# A nanobody against a HicB-like antitoxin

The target is a HicB-like antitoxin domain protein from Alphaproteobacteria. Its binding site spans glycine-rich strands, nearby loops and a helix.

Target sequence: MVHYVGIIDGSDDVWGVRIPDIPGAQGGGSTPEEAITSAVAALRDVVSYKRDGGFTIPPASNLADILASGEVGAGEATVMIPLLLDSGRTVRANVTFDAGLLEAIDEAARRSGVTRSAFLASAARAKIAAI

Starting nanobody: QVQLVESGGGLVQPGGSLRLSCVDSRSSYRVFYYNWYRQAPGKERELVAALGRHRYPSYADSVKGRFTISRDNAKNTVYLQMRDLKPEDTAVYYCNLKVASRSGPEPWGQGTQVTVSS

A model of the two together, with the target as the first chain:
């Protein structure tokens, strides 16, 4: 399992994590733990974007190199952020909906800037988490 | 409604300066990162500057020493001061804020064009 070095900073209820090797993979939250969880998700999202777009994915630097590089500023700390890429495999499934509901789903997806499949997957994750 | 509005771009000669601005019309007191990206035609969108909760900004190697990111919390405005501009800095520049209140990536705005040409 690959880990990237994250750099965490913050106080009170404003915490952030950045990943020097993967610019733009940034997490945030009201606690250090929330910010780290957010950074894990952000790392997965940016790496998935790069893979889907055919862009190079920078390799993870080791911690010693990051510390020597001066990337860690005063008042900041390091954390190891795992790259949690599920297989990324999508499985095609056939489902049936009321026609009116499906229209509402498509409109909501459009307003959110995502596909029908992405909208449905997001809604399903939210429902599962609420159980 | 309107999320992020970038401005301050334009045509400038090599060696010139520009200051880009980004106004968040939605008050964002829990912003964790302020970012400036740029994208030239046919190229990957590139993060050029990031400013976290503390005032320890980070920059792409190609702009270090020439660009400065800053913010004015009272005006909900993020700035990118660009100096010693080069033709390779020509791109559309976008700002992006990371906020705690939400899920998913924020949509990209219109951006502001910077063209460095004699």
């Amino acid at each position: 399992m690959v880990h990237y070095v994250g750099i965490i900073d913050g106080s009170d209820d404003v915490w952030g994590v950045r990943i020097p090797d993967i610019p733009g993979a940034q997490g945030g939250g009201s606690t250090p733990e929330e910010a780290i969880t957010s950074a894990v998700a952000a790392l997965r999202d940016v790496v998935s974007y790069k893979r889907d777009g055919g862009f190079t994915i920078p390799p993870a630097s080791n911690l010693a190199d990051i510390l020597a590089s001066g990337e860690v500023g005063a008042g900041e700390a390091t954390v190891m952020i795992p790259l949690l890429l599920d297989s990324g495999r999508t499985v095609r499934a056939n489902v049936t909906f009321d026609a009116g509901l499906l229209e509402a789903i498509d409109e909501a997806a459009r307003r959110s800037g995502v596909t029908r499949s992405a909208f449905l997957a997001s809604a399903a994750r939210a429902k599962i988490a609420a159980i | 409604q309107v999320q992020l509005v970038e401005s301050g771009g334009g045509l400038v000669q090599p060696g010139g300066s520009l200051r880009l601005s980004c106004v968040d019309s939605r008050s964002s007191y829990r912003v964790f990162y302020y970012n400036w990206y740029r994208q030239a035609p046919g190229k990957e969108r590139e993060l050029v500057a990031a400013l976290g909760r503390h005032r320890y900004p980070s920059y792409a190697d190609s702009v270090k020493g020439r660009f400065t990111i800053s913010r004015d919390n009272a005006k909900n405005t993020v700035y990118l001061q660009m100096r010693d501009l080069k033709p390779e800095d020509t791109a559309v520049y976008y700002c992006n804020l990371k906020v705690a209140s939400r899920s998913g990536p924020e949509p990209w705005g219109q951006g502001t064009q910077v063209t460095v040409s004699s």

Numbering is sequential along each chain, not by an antibody scheme, and mutations are always in the nanobody. Every structure and effect described here is computed, and none has been confirmed by experiment. Each variant is made from, and compared with, the best design so far.

## The CDR loops along the strands

Y33D/Y56W replaces two tyrosines. CDR1's Tyr33 lies against target Gly16, Val17, Arg18 and Gln26 and hydrogen-bonds to the Arg18 backbone, while CDR2's Tyr56 touches target Ala74. Predicted affinity falls sharply, and no reliable binding mode emerges. A short, charged aspartate probably cannot replace the ring, though Trp56 may contribute.

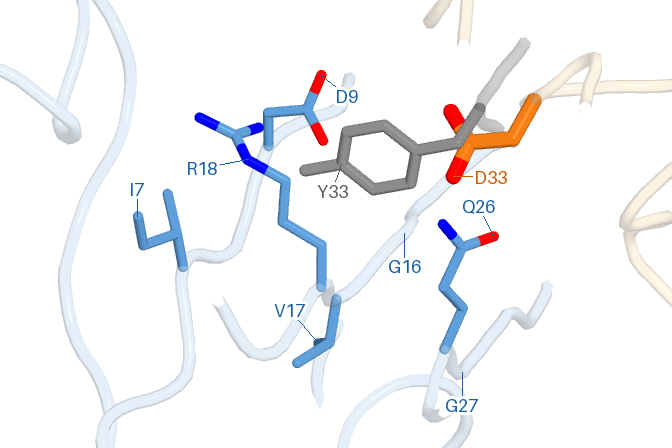
Y33D near target Gly16, Val17, Arg18 and Gln26, with the old side chain gray, the new one orange and the target blue. The close-ups each come from a single predicted structure, whose polar contacts are dashed; some don't hold up in repeat predictions, and the text doesn't count them.

Y33F/R53K removes the Tyr33 hydroxyl and swaps CDR2's Arg53, which rests on target Val14. Predicted affinity is essentially unchanged. Phe33 keeps the packing without the hydrogen bond, and Lys53 still reaches Val14, suggesting that the ring matters more than its hydroxyl.

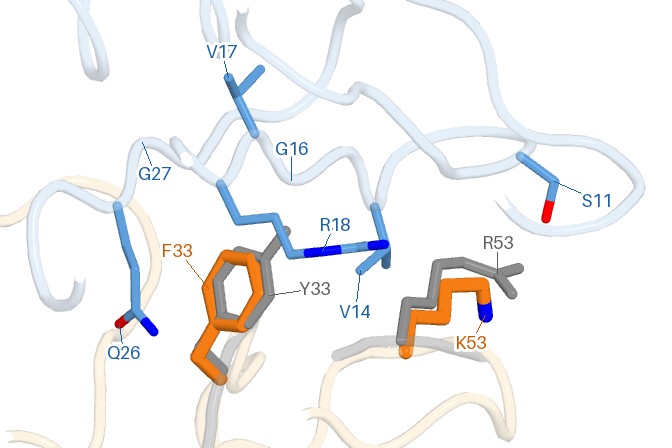
Y33F/R53K near target Val14, Gly16, Arg18 and Gln26.

F32W/N35A/R53W alters Arg53 and two CDR1 residues: Phe32, which covers target Val14, Trp15, Gly28 and Gly29, and Asn35, which hydrogen-bonds to target Gln26. The combination is computed to be strongly unfavorable. The complex is too uncertain to distinguish crowding from a lost hydrogen bond.

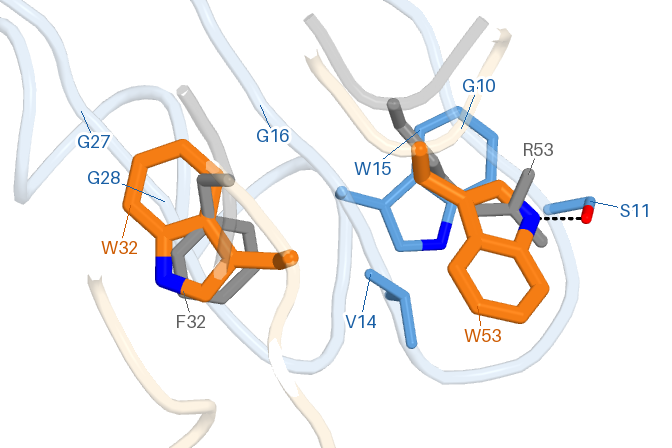
F32W and R53W near target Val14, Trp15 and Gly28.

Y33P/K98L changes Tyr33 and CDR3's Lys98, both in contact with target Gln26. Predicted affinity decreases steeply, with no dependable placement of the nanobody. Proline is the likelier cause, since it removes the aromatic surface and constrains the backbone.

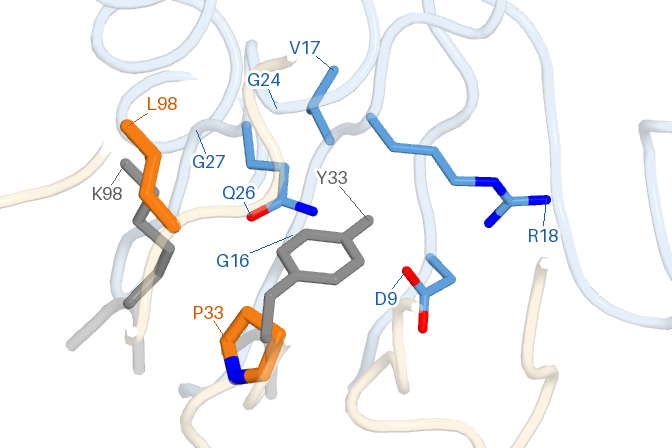
Y33P/K98L, laid onto the earlier design's pose, near target Arg18, Gln26 and Gly27.

F32Y/Y33I changes both CDR1 rings on the strands. Predicted affinity falls. Tyr32 hydrogen-bonds to the target's Gly28 backbone but leaves Val14 and Gly29, and Ile33 retains only Gln26. A branched side chain seems a poor substitute for a flat one at position 33.

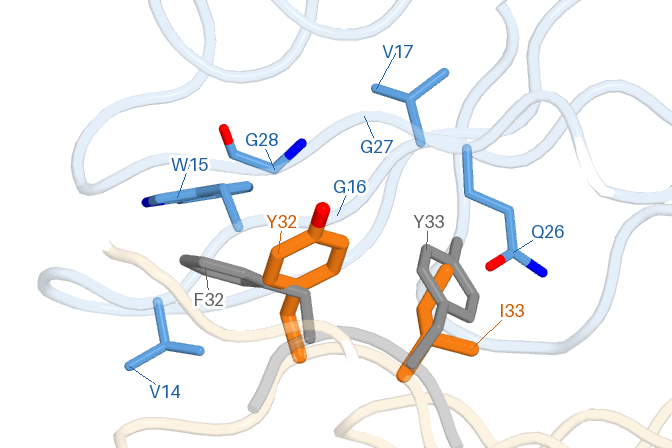
F32Y/Y33I near target Trp15, Gly16, Gln26 and Gly28.

F32W/V99A enlarges the ring over target Val14 and shortens CDR3's Val99, which has no lasting contact. Predicted affinity holds steady. Trp32 keeps the partners of Phe32, so tryptophan alone is unlikely to explain the F32W/N35A/R53W result.

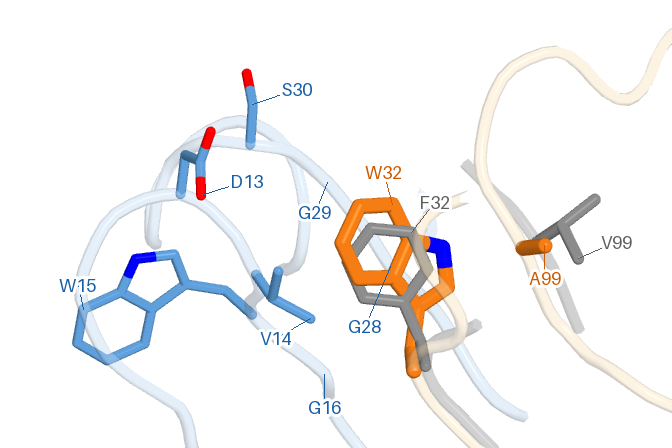
F32W/V99A, with target Val14, Trp15, Gly28 and Gly29.

N35H/R53V/H54A replaces the Asn35 that bonds to target Gln26, the Arg53 on Val14, and His54, which grazes target Asp9 and Gly10. This is computed to be very unfavorable. No credible complex is available to explain it, although Asn35 is again among the residues replaced. The starting design remains the best so far.

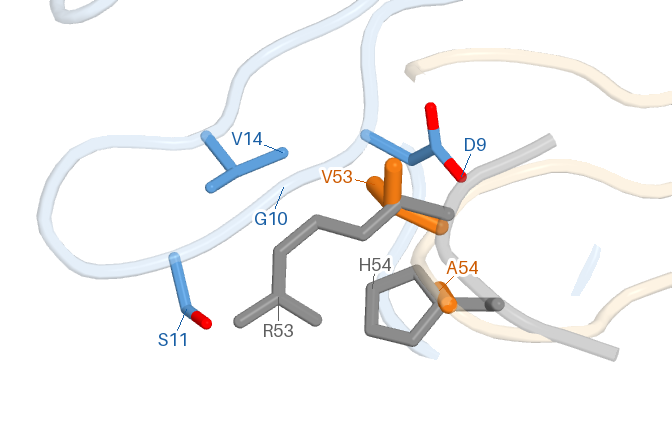
R53V and H54A near target Asp9, Gly10 and Val14.

## CDR2, CDR3 and the edges of the site

G52R/P105F changes Gly52 in CDR2 and Pro105 in CDR3, neither of which contacts the target consistently. Predicted affinity rises, and both mutations are carried forward. Arg52 forms salt bridges with target Asp9 and Glu76, which plausibly outweigh repulsion from the target's nearby Arg18. Phe105 has no stable partner here. The nanobody also shifts, bringing its framework Arg45 against target Tyr49 while Tyr33 leaves Gly16 and Val17.

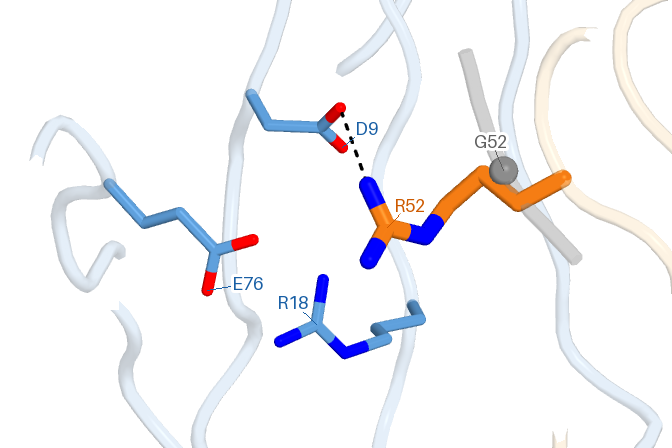
G52R near target Asp9, Arg18 and Glu76.

S101G/E106G removes two CDR3 side chains: Ser101 brushes target Gly28, and Glu106 has no regular partner. The pair is computed to be favorable and is kept. The Gly101 backbone hydrogen-bonds to target Glu34, while the nanobody's Ser103, Glu44 and Tyr33 pick up target Ser38, Tyr49 and Arg18, respectively. Added flexibility may let the loop settle.

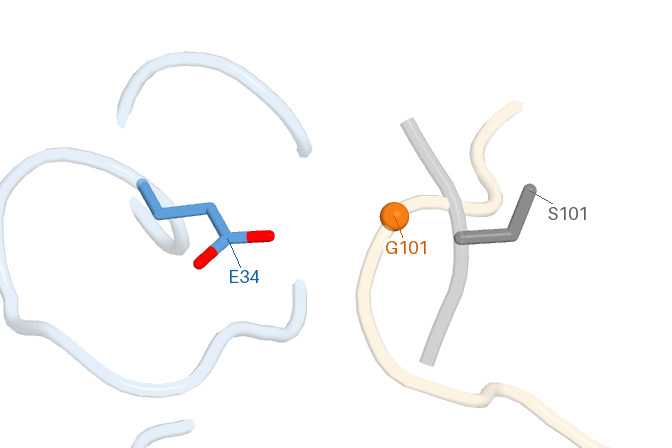
S101G near target Glu34.

R53P/H54S/K98L replaces Arg53, now salt-bridged to target Asp9, along with the unengaged His54 and the Lys98 on target Gln26. Predicted affinity increases, making this the best design so far. Pro53 nestles against target Asp9, Val14, Trp15 and Gly16. Ser54 hydrogen-bonds to Asp9 through side chain and backbone, and Leu98 covers Gln26 and Gly27. Close packing and hydrogen bonds apparently compensate for the salt bridges that positions 52 and 53 lose with Asp9, but no single mutation can be credited.

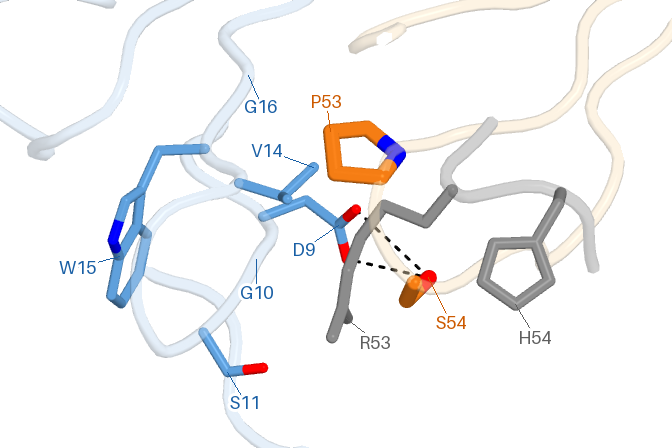
R53P and H54S near target Asp9, Val14, Trp15 and Gly16.

## The CDR1 rings and their surroundings

F32P/Y33F/S58M alters Phe32, now on target Val14, Gly28 and Gly29; Tyr33, on Gly16, Val17 and Gln26 and bonded to the Arg18 backbone; and CDR2's Ser58, which skims Arg18. Predicted affinity decreases. The pose shifts, Pro32 leaves Gly28 and Gly29, and Met58 meets Arg18 as Arg52 loses it. Because Phe33 was tolerated earlier, suspicion falls on the other mutations.

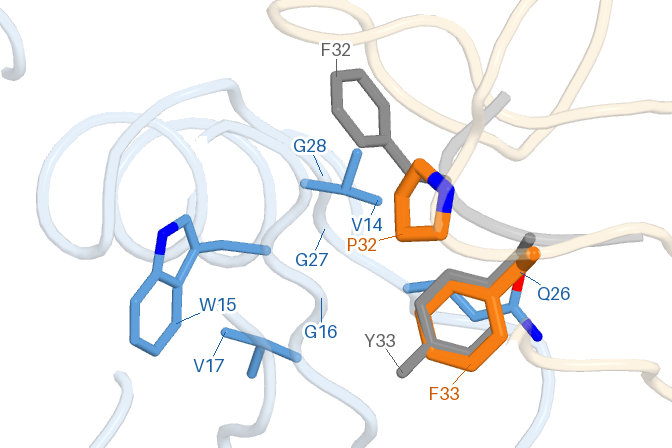
F32P and Y33F near target Val14, Gly16, Gln26 and Gly28.

F32A/Y33N/P53Y strips both rings from the strands and replaces the proline on target Asp9 and Val14 through Gly16. Predicted affinity falls a long way. Ala32 and Asn33 hardly reach the target. Tyr53 hydrogen-bonds to Asp9 and Gly16, but Ser54 loses its bonds to Asp9. The new bonds seem unable to repay those losses.

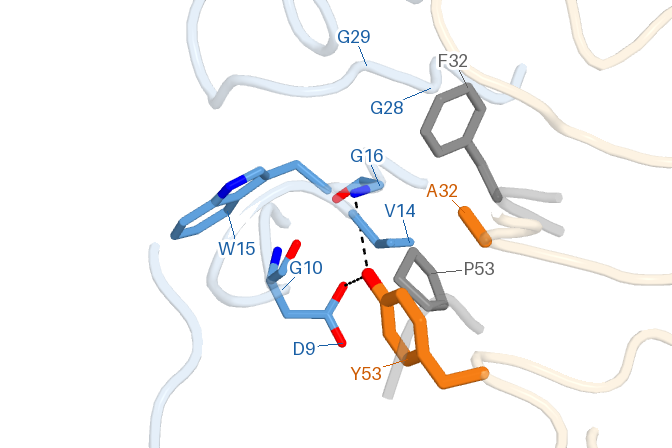
F32A and P53Y near target Asp9, Val14, Gly16 and Gly28.

R30K/F32Y changes Phe32 and CDR1's Arg30, which touches target Val14 and forms a salt bridge with Asp13. Predicted affinity stays about level. Both replacements reproduce the old contacts, as might be expected when charge and ring are preserved.

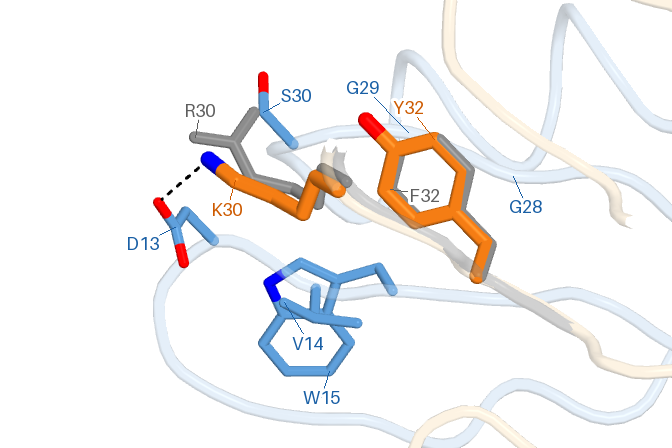
R30K/F32Y near target Asp13, Val14, Gly28 and Gly29.

F32L/S54G/S103A replaces the Phe32 ring, the Ser54 bonded to target Asp9, and Ser103, which lightly touches target Asp45. The result is computed to be strongly unfavorable. Leu32 misses Gly29 and Gly54 disengages, although Ala103 reaches target Ala42 and the nanobody's Arg52 and Arg55 gain salt bridges. Lost ring packing and Ser54 bonds may both matter.

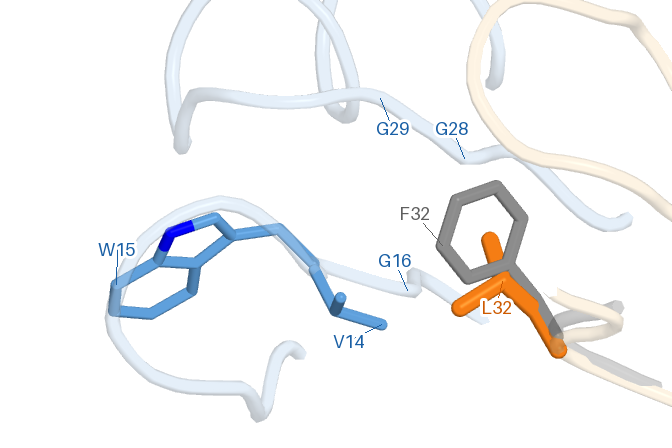
F32L near target Val14, Trp15 and Gly28, with the old binder laid onto the new pose.

F32Y/Y33Q/S58F revisits both strand-covering rings and the serine beside target Arg18. Predicted affinity falls. Tyr32 keeps only Val14, Gln33 just hydrogen-bonds to Gln26, and Phe58 finds target Pro23, while Pro53 loses Asp9 and Val14. With Tyr32 tolerated in R30K/F32Y, the missing ring at 33 is a likely cause.

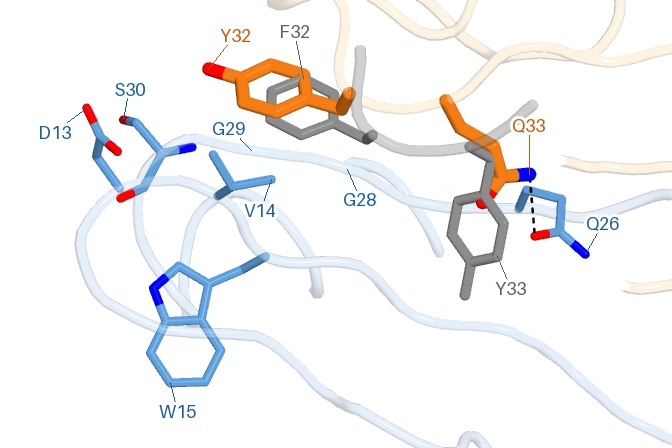
F32Y and Y33Q near target Val14, Gln26 and Gly28.

## The polar contacts and the flanks

N35R/R52G changes Asn35, bonded to target Gln26, and removes Arg52, which lies against target Asp9 and Arg18 and pairs with Glu76. Predicted affinity decreases. Arg35 still bonds to Gln26, whereas Gly52 has no stable contact. This supports a role for Arg52, though the bulkier Arg35 could also cost something.

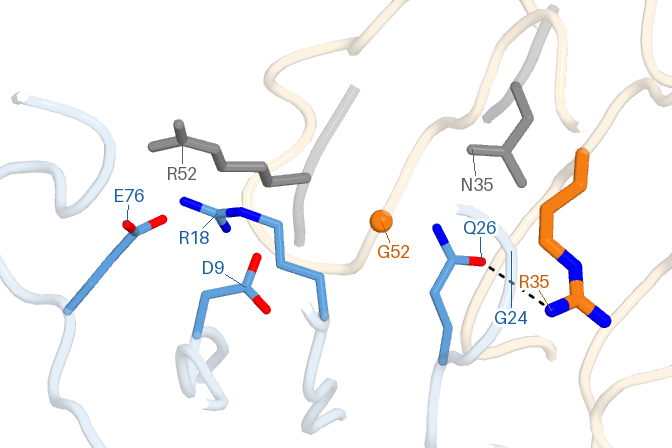
N35R/R52G near target Asp9, Arg18, Gln26 and Glu76.

N35Q/R52Q puts glutamine in place of the same partners of target Gln26 and Glu76. Here predicted affinity falls sharply. Gln35 keeps the hydrogen bond, but neutral Gln52 only grazes Asp9 and Gly16, and the nanobody's Arg30, Tyr33 and Pro53 lose some packing. The disturbance seems to spread beyond the missing salt bridge.

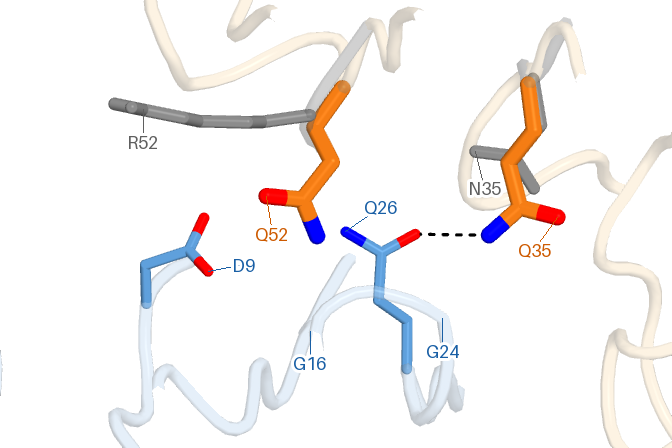
N35Q/R52Q near target Asp9, Gly16 and Gln26, with the old binder laid onto the new pose.

R30G/Y33L/F105Y replaces Arg30 at target Asp13, Tyr33 on the strands, and Phe105, which by now rests on the helix at target Val46 and Tyr49. The computed effect is highly unfavorable. Tyr105 keeps those helix contacts, but Gly30 disengages and Leu33 holds only Gln26, which points toward the CDR1 changes.

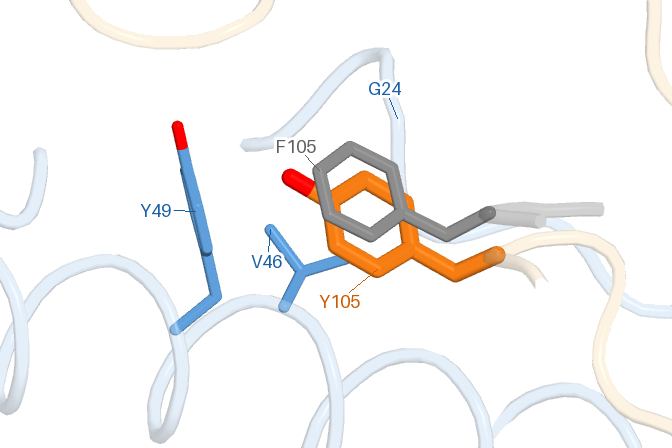
F105Y near target Gly24, Val46 and Tyr49.

## What this target wants from a binder

The best design overall is G52R/R53P/H54S/K98L/S101G/P105F/E106G. Its predicted affinity is far above that of the start, and its interface is modelled with confidence.

Final nanobody: QVQLVESGGGLVQPGGSLRLSCVDSRSSYRVFYYNWYRQAPGKERELVAALRPSRYPSYADSVKGRFTISRDNAKNTVYLQMRDLKPEDTAVYYCNLLVAGRSGFGPWGQGTQVTVSS

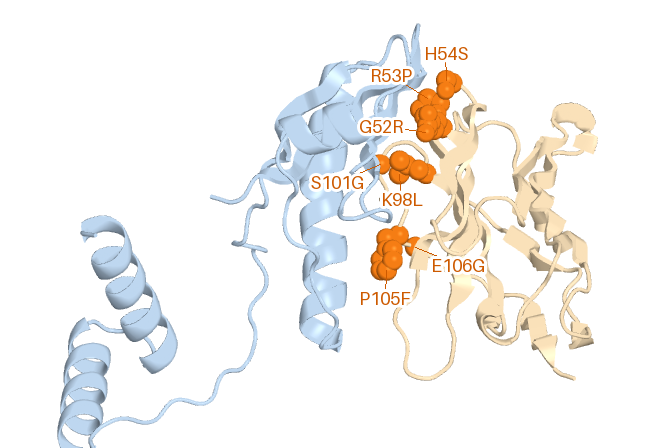
The final complex, with the target pale blue, the nanobody pale orange and side chains that differ from the start as orange spheres.

The predictions favor aromatic rings at nanobody positions 32 and 33, probably because the target's glycines leave flat backbone exposed. Phe, Tyr or Trp can serve at 32, and Tyr or Phe at 33. Around the acidic edge, they favor Arg or Lys at 30 for target Asp13, Arg52 for Glu76, and compact Pro53 with hydrogen-bonding Ser54 at Asp9.

Asn35 and Leu98 meet target Gln26. On the helix side, Phe105 covers Val46 and Tyr49, and framework Glu44 and Arg45 engage Lys50 and Tyr49, while Tyr37 and Leu47 rest on the target's Pro23–Gly24 loop. The glycines at 101 and 106 are favored as a pair, though neither contacts the target steadily in the final model.

The predictions argue against non-aromatic residues at 32 or 33, losing the charge at 30 or 52, and replacing Asn35 or Ser54. Each of those changes came with other mutations, so the evidence is strongest where the pattern repeats, above all for the ring at 33.